Designing a minibinder against a Rickettsia kinase

The target is a Rickettsia protein annotated as an aminoglycoside/hydroxyurea antibiotic resistance kinase, and the sequence used here may cover just one domain.

Target sequence: MFYQGIKITGYQNNKPIILKLSFAAQDLVNEAEALKAFSGFGAVAILAQKDNALLLERAVSSISLKEYSSDNKIAIACKVMSVLHKASVPKIHHFPNIKDQLKALDKEWDLPKTYLQKARKLRDELLQNSEPQILLHGDLHHENILQNDKQWVVIDPKRVIGYPINEVCAFIMV

The site lies mostly on beta strands. One stretch runs from Ile6 to Gln12, another supplies Ile17, Leu19, Leu21 and Ser22, and Ala48, Lys50, Ala53 and Leu55 complete the surface. Gln4, Gly5, Phe23 and Asn52 sit in adjoining loops. The binder has 63 residues and faces this site with its first helix and first strand.

Starting binder: MTPLERFEAQFNSYVDQGREWFGPDAEFVAERTFVDKDGNSWTFRAVYADRELVVSVEKRPAQ

A model of the two together, with the target as the first chain:
Amino acid sequence: MFYQGIKITGYQNNKPIILKLSFAAQDLVNEAEALKAFSGFGAVAILAQKDNALLLERAVSSISLKEYSSDNKIAIACKVMSVLHKASVPKIHHFPNIKDQLKALDKEWDLPKTYLQKARKLRDELLQNSEPQILLHGDLHHENILQNDKQWVVIDPKRVIGYPINEVCAFIMV
Amino acid sequence: MTPLERFEAQFNSYVDQGREWFGPDAEFVAERTFVDKDGNSWTFRAVYADRELVVSVEKRPAQ
Repeated sequence: MFYQGIKITGYQNNKPIILKLSFAAQDLVNEAEALKAFSGFGAVAILAQKDNALLLERAVSSISLKEYSSDNKIAIACKVMSVLHKASVPKIHHFPNIKDQLKALDKEWDLPKTYLQKARKLRDELLQNSEPQILLHGDLHHENILQNDKQWVVIDPKRVIGYPINEVCAFIMV
Repeated sequence: MTPLERFEAQFNSYVDQGREWFGPDAEFVAERTFVDKDGNSWTFRAVYADRELVVSVEKRPAQ
């Protein structure tokens, strides 16, 4: 609703495309970095890029997993995640880390104190994890998983470094 | 300029940029929504097809 840009859907040379334009260009630059990092791992392809513009291949039919009326949504999401999470973290990046995002739990919240204390304890346990971190989509909910012909692709990655379990929250909470 | 008039001008500017990116034989749809100070929603929609641009605006009152 308060998006400062626009998404234009259409065709160019009979190819389905999406053009994103925004005067807040940093968001498009961030999205492009994420899409490049996920190139070949189930994300939509970049066709062209400028500071204030991002031209993308458009999924067809573009039916989202939210709209999909099948019992296998979880299986689709799991397959999508398994492919995405094979992507390498770029050698040079400024991607947010999940541990920095989890620092928000240290703020005051209008929540029952016992729930907040449990959440902080779970965060602390997660951050003791010695497993290598991976590149996450960072906002992988039902509306960001689109049908493309006989396959599923993701859109709108947020380029987050963390653990596989961190990817599940956006899917469950929507 | 009012906030709504500024939003309309931005929308038209984006649509013009879209026509440049897609070219004259393209087909595209653009849509954007402005919420005014009274909570009314104003949805601007542009449909470009057959070398013709059609722009419409729909107002939905605040709930």

All structures and binding effects described here are inferred by computation, and none has been observed in an experiment. Each mutant is made from the best design so far, called the reference, and compared with it.

We begin with three substitutions in the binder: Tyr14 to Arg and Phe22 to Leu in the helix, and Ala26 to Val in the following loop. Predicted binding is essentially unchanged, so the starting design remains the reference. Arg14 keeps the tyrosine's contacts with target Ile6, Leu21 and Phe23, but loses Gly5 and the hydrogen bond to the Gln4 backbone. Leu22 holds on to target Ile17 and Leu19 while giving up Ile8 and Gly10, and it takes over from binder Trp21 a backbone hydrogen bond to target Gln12. Val26 also rests against Gln12. Gains may offset losses, though the three effects cannot be separated.

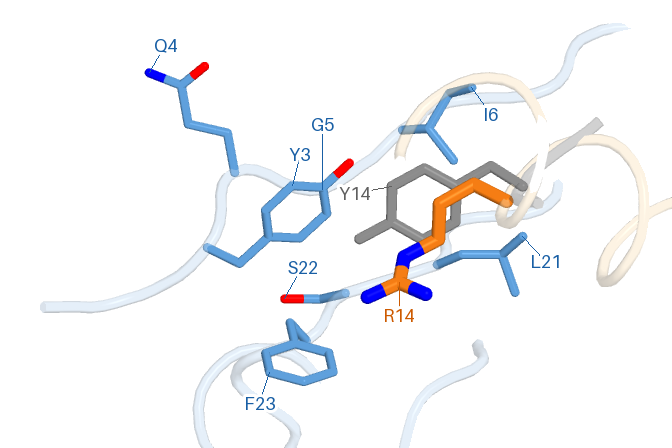
Binder Tyr14 to Arg near target Gln4, Ile6, Leu21 and Phe23, with the old side chain in gray, the new one in orange and target residues in blue. These views use one predicted model apiece and draw its polar contacts as dashes; only those that persist from model to model count as bonds in the text.

In the binder's strand, Val29 is changed to Thr. The predicted effect is positive, and this mutant becomes the reference. Both residues pair with target Thr9 through a backbone-to-backbone hydrogen bond, so the contacts show no obvious cause. Threonine keeps the branched shape that suits a strand while replacing a methyl with a hydroxyl, which plausibly makes it a better neighbour for the polar Thr9.

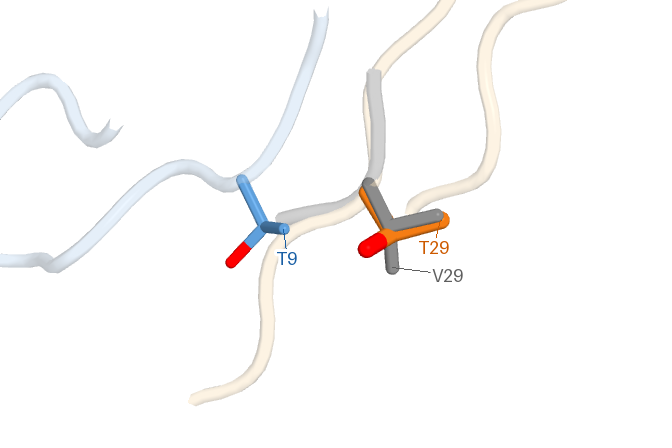
Binder Val29 to Thr beside target Thr9.

Farther along that strand, Arg32 becomes Gln. This is expected to help, and Gln32 joins Thr29 in the reference. Like the arginine, glutamine donates a hydrogen bond to the backbone of target Gly5 and lies against Ile6. Elsewhere, binder Phe22 picks up contacts with target Gly10 and Tyr11. The position evidently needs no positive charge, and a shorter, neutral side chain may let the strand settle more comfortably.

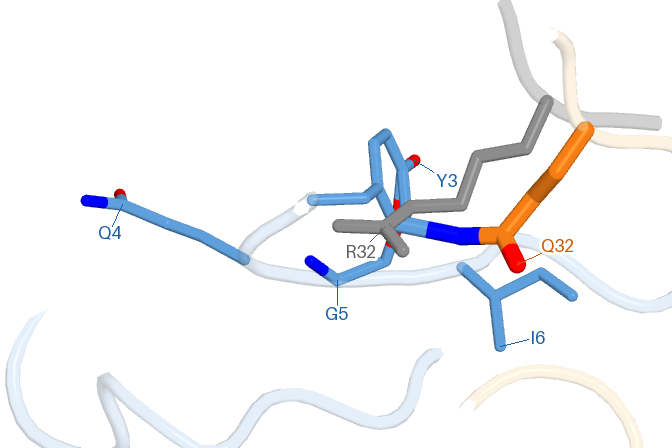
Binder Arg32 to Gln with target Gln4, Gly5 and Ile6.

The next mutant combines Arg6 to Glu and Gly18 to Ala in the helix with Phe34 to Tyr in the strand. It ranks about level with the reference and is not kept. Position 6 has no lasting contact with the target under either charge, and position 34 loses only a glancing touch on target Met1. The new methyl of Ala18 reaches target Ile8, and binder Thr29 adds a hydrogen bond to Thr9, but binder Phe22 slips away from Gly10 and Tyr11. These small changes appear to balance out.

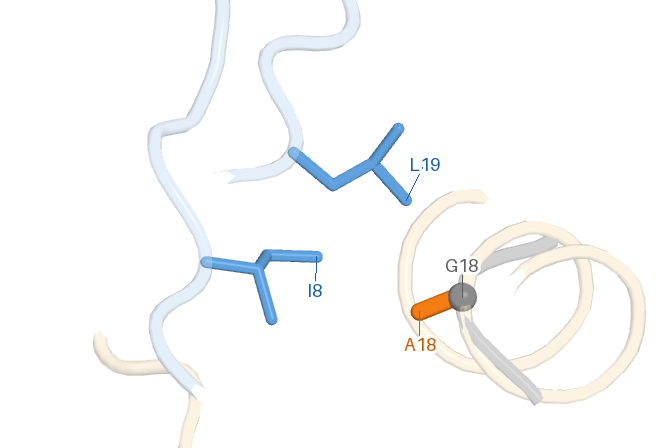
Binder Gly18 to Ala near target Ile8 and Leu19.

Now Tyr14 alone is changed to Ala. Predicted binding is greatly reduced. In the reference, the tyrosine spreads across target Gly5, Ile6, Leu21, Ser22 and Phe23 and forms a hydrogen bond with the Gln4 backbone. Alanine retains only Ile6, and binder Phe22 again loses Gly10 and Tyr11. An extra hydrogen bond from binder Thr29 to target Thr9 does not compensate. Since the mutant containing Arg14 held its ground, the likely problem is the loss of a side chain long enough to span this patch.

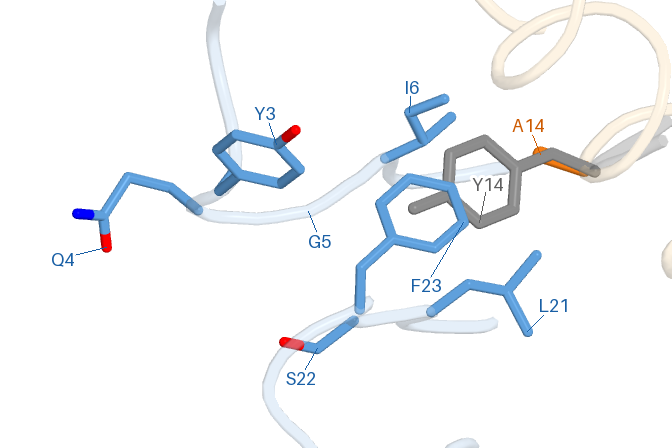
Binder Tyr14 to Ala among target Gln4, Gly5, Ile6, Leu21, Ser22 and Phe23.

Changing Gln32 to Asn is expected to hurt, so the glutamine stays. Asparagine still bonds to the backbone of target Gly5 but no longer lies against Ile6, and binder Phe22 loses its contact with Gly10. The two amides differ by a single methylene. Arginine and glutamine both reach Ile6, which suggests that the position needs a hydrocarbon stem as well as a polar tip.

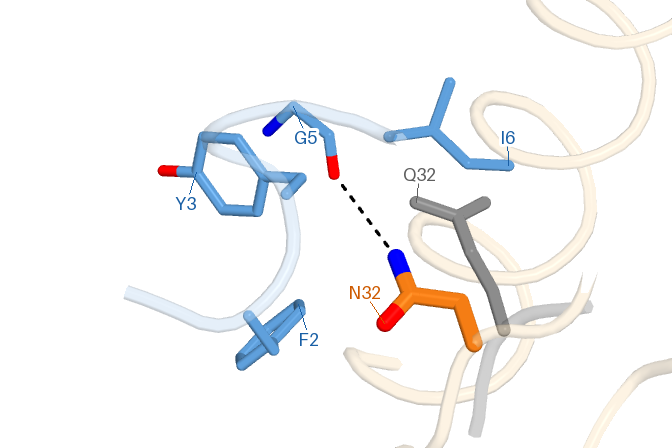
Binder Gln32 to Asn beside target Gly5 and Ile6.

Back in the helix, Phe11 is replaced by Ala. The predicted effect is strongly negative. The phenylalanine ring sits against target Ile6, and without it the complex cannot be modelled with confidence. One partner residue seems little to lose, but the ring may also help hold the binder's helix against its own sheet. A short list of contacts does not make a residue dispensable.

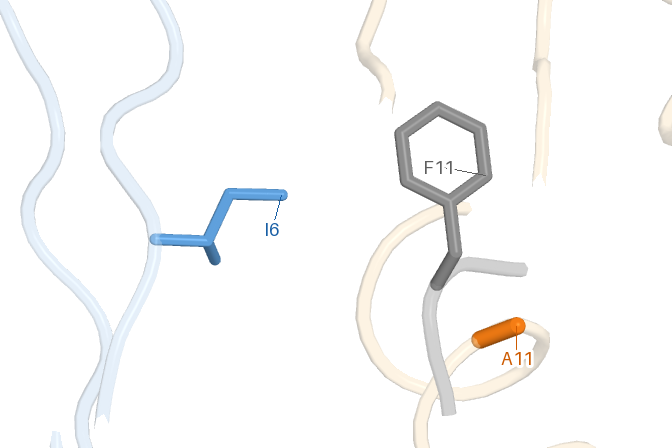
Binder Phe11 to Ala next to target Ile6.

One helical turn earlier, Phe7 becomes Leu. This mutant is expected to be a weaker binder and is set aside. Phe7 rests on target Tyr3, whereas leucine finds no consistent partner, and binder Phe22 also loses Gly10. Leucine is hydrophobic too, so the difference probably lies in the reach and flat face of the aromatic ring.

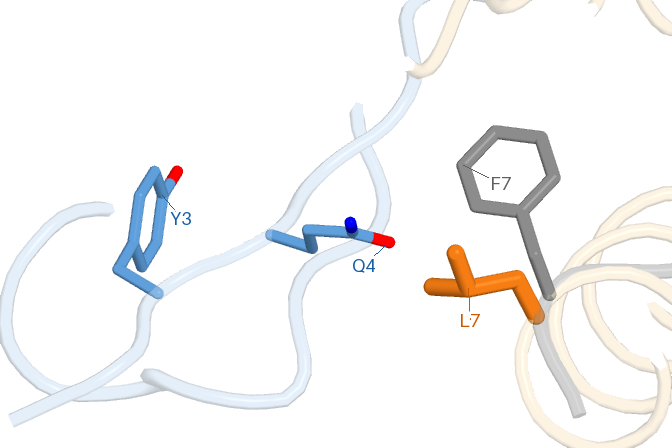
Binder Phe7 to Leu near target Tyr3 and Gln4.

With Gln10 changed to Leu, also in the helix, the design ranks lower than the reference. Glutamine touches both target Tyr3 and Phe23, while leucine keeps only Phe23, and binder Phe22 loses its contact with Tyr11. Aromatic neighbours might seem to invite a hydrophobic residue, but a longer, flexible side chain with a polar end apparently fits this edge of the site better.

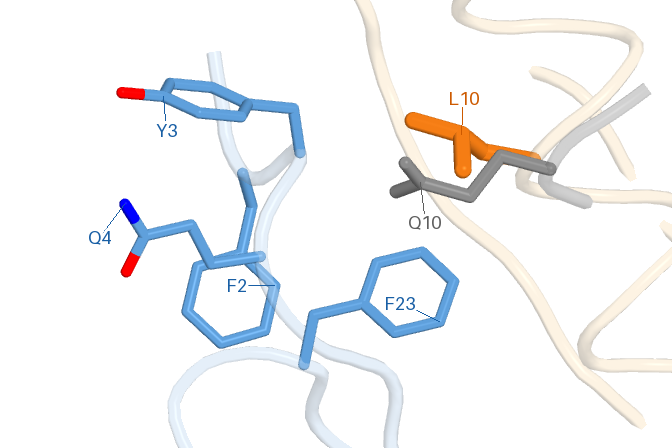
Binder Gln10 to Leu with target Tyr3, Gln4 and Phe23.

Another mutant carries Gln10 to Asp, Phe22 to Asn and the reversion of Thr29 to Val. Predicted binding is sharply reduced. No reliable arrangement of the complex emerges, so we can reason only from what is removed. Phe22 covers target Ile8, Gly10, Tyr11, Ile17 and Leu19, a largely nonpolar surface that a small amide should suit poorly. Aspartate shortens position 10 and puts a charge near target Tyr3 and Phe23, while Val29 undoes an earlier gain. Any of the three may contribute.

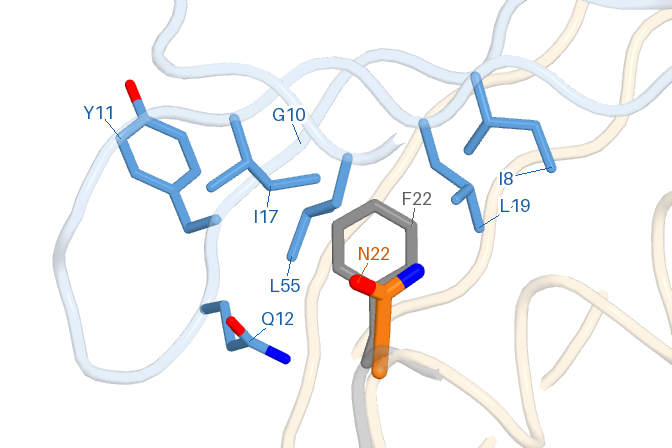
Binder Phe22 to Asn among target Ile8, Gly10, Tyr11, Ile17 and Leu19.

In the strand, Phe28 is changed to Gln. This is expected to hurt badly. Phe28 lies against target Ile8, between binder residues 27 and 29, whose backbones pair with target Tyr11 and Thr9. With glutamine, the binder's placement becomes uncertain. The ring probably provides a large nonpolar support for this strand pairing, which a flexible polar side chain cannot supply.

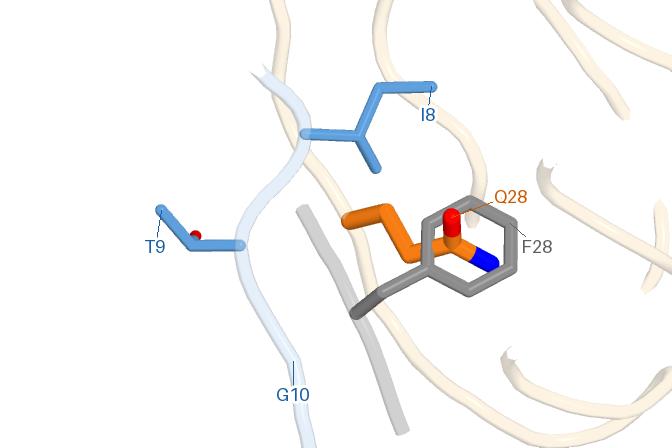
Binder Phe28 to Gln near target Ile8, Thr9 and Gly10.

Returning to the helix, Phe7 to Val has a negative predicted effect and is not kept. The contact with target Tyr3 disappears, and valine only grazes Met1. Valine is also a poorer helix former, but since leucine ranks lower as well, the simpler inference is that neither smaller side chain can stand in for the ring.

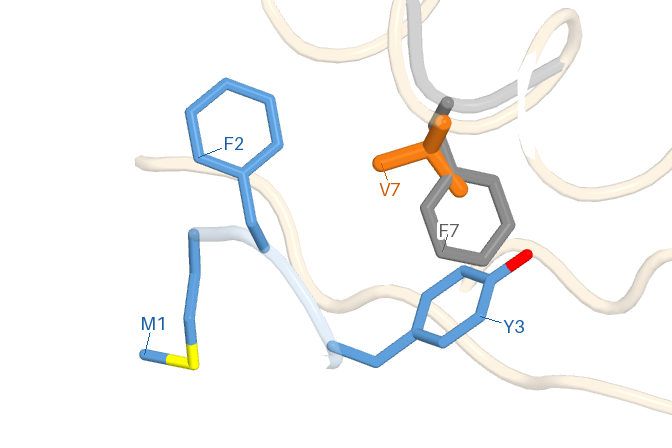
Binder Phe7 to Val near target Met1, Phe2 and Tyr3.

When Tyr14 becomes Thr, the result is expected to be a much weaker binder. The model no longer settles on a trustworthy complex. Threonine has a hydroxyl, but carries it close to the main chain, probably too far from the backbone of target Gln4, and offers little to cover Ile6, Leu21 and Phe23. As with alanine, lack of reach is the likely explanation.

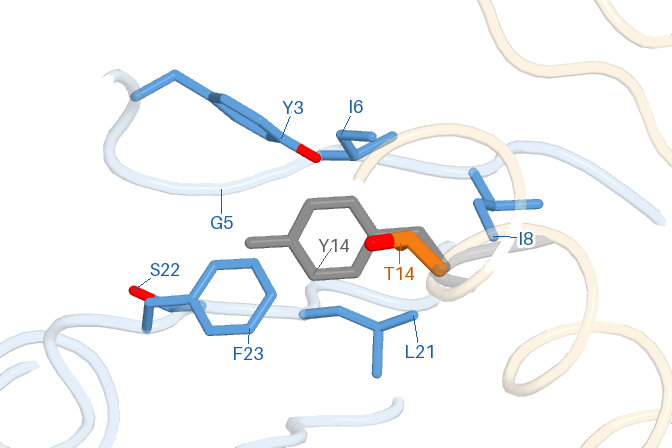
Binder Tyr14 to Thr with target Gly5, Ile6, Leu21, Ser22 and Phe23.

The following mutant combines Ala26 to Gly in the loop with Thr33 to Glu and Phe34 to Tyr in the strand. Predicted binding is improved, and all three substitutions enter the reference. Gly26 only brushes target Tyr11, as alanine did. Glu33 comes lightly against Gln4, and Tyr34 gives up the faint contact with Met1. The clearest addition is a further hydrogen bond from binder Thr29 to target Thr9, but that also appears in mutants that bring no gain. The contacts therefore leave the improvement unexplained, and no single substitution can take the credit.

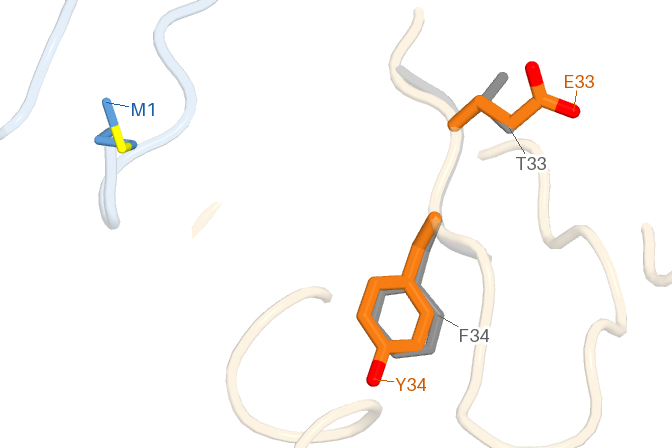
Binder Phe34 to Tyr and Thr33 to Glu, shown with target Met1.

From this reference, Tyr14 to Leu, Gly18 to Leu and Phe28 to Met are made together. The mutant ranks far lower, and its position on the target is too uncertain to read new contacts. Leu14 cannot make the tyrosine's hydrogen bonds, which now reach the backbones of both target Gln4 and Phe23. Leu18 adds bulk where glycine lies close to target Ile8, Leu19 and Leu21, and may crowd them. Met28 removes the ring that rests on Ile8. Whichever matters most, hydrophobic character alone does not seem to be enough.

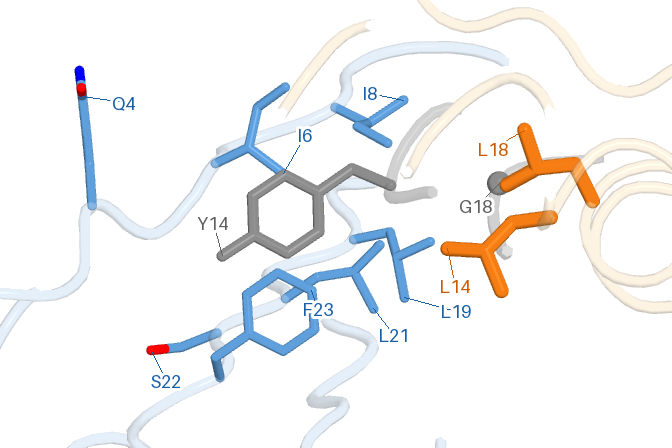
Binder Tyr14 to Leu and Gly18 to Leu near target Ile6, Ile8, Leu19, Leu21 and Phe23, with the mutant overlaid on the earlier design's pose.

Phe28 is then changed to Val on its own. Predicted binding is greatly reduced, and the reference stands. The ring's contact with target Ile8 is removed, and again no dependable complex is found. Valine is nonpolar and well suited to strands, so polarity alone is unlikely to explain the glutamine result. The size and shape of phenylalanine seem to be what matters.

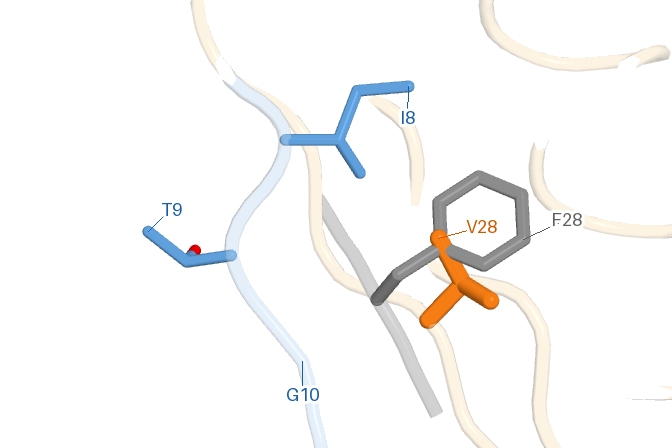
Binder Phe28 to Val near target Ile8, Thr9 and Gly10.

The best design overall carries Ala26 to Gly, Val29 to Thr, Arg32 to Gln, Thr33 to Glu and Phe34 to Tyr. It ranks far higher than the starting design, and its interface is predicted with confidence.

Final binder: MTPLERFEAQFNSYVDQGREWFGPDGEFTAEQEYVDKDGNSWTFRAVYADRELVVSVEKRPAQ

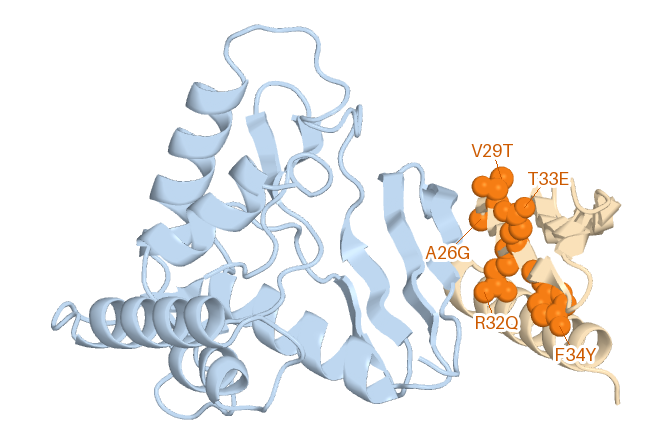
The whole final complex, with the target in pale blue, the binder in pale orange and the side chains that differ from the start as orange spheres.

For this target, the predictions favor a binder that pairs a strand with target Thr9 and Tyr11 and covers the neighbouring hydrophobic surface with large side chains. On the binder, Phe11 against target Ile6, Phe28 against Ile8 and Tyr14 across Ile6, Leu21 and Phe23 carry the interface. Position 14 needs length, preferably with a polar tip that can reach the target backbone. Binder Phe22 covers target Ile17 and Leu19, with leucine tolerated in one combination. Binder Trp21 lies across target Leu19, Ala48, Lys50, Ala53 and Leu55, although its importance is untested.

Around this core, the predictions favor phenylalanine at binder position 7, glutamine at 10 and 32, and threonine at 29, with Gly26, Glu33 and Tyr34 supported only as a group. They argue against shrinking the aromatic residues at 7, 11, 14 and 28, shortening Gln32, or replacing Gln10 with leucine, and less certainly against a small polar residue at 22 or a bulky one at 18.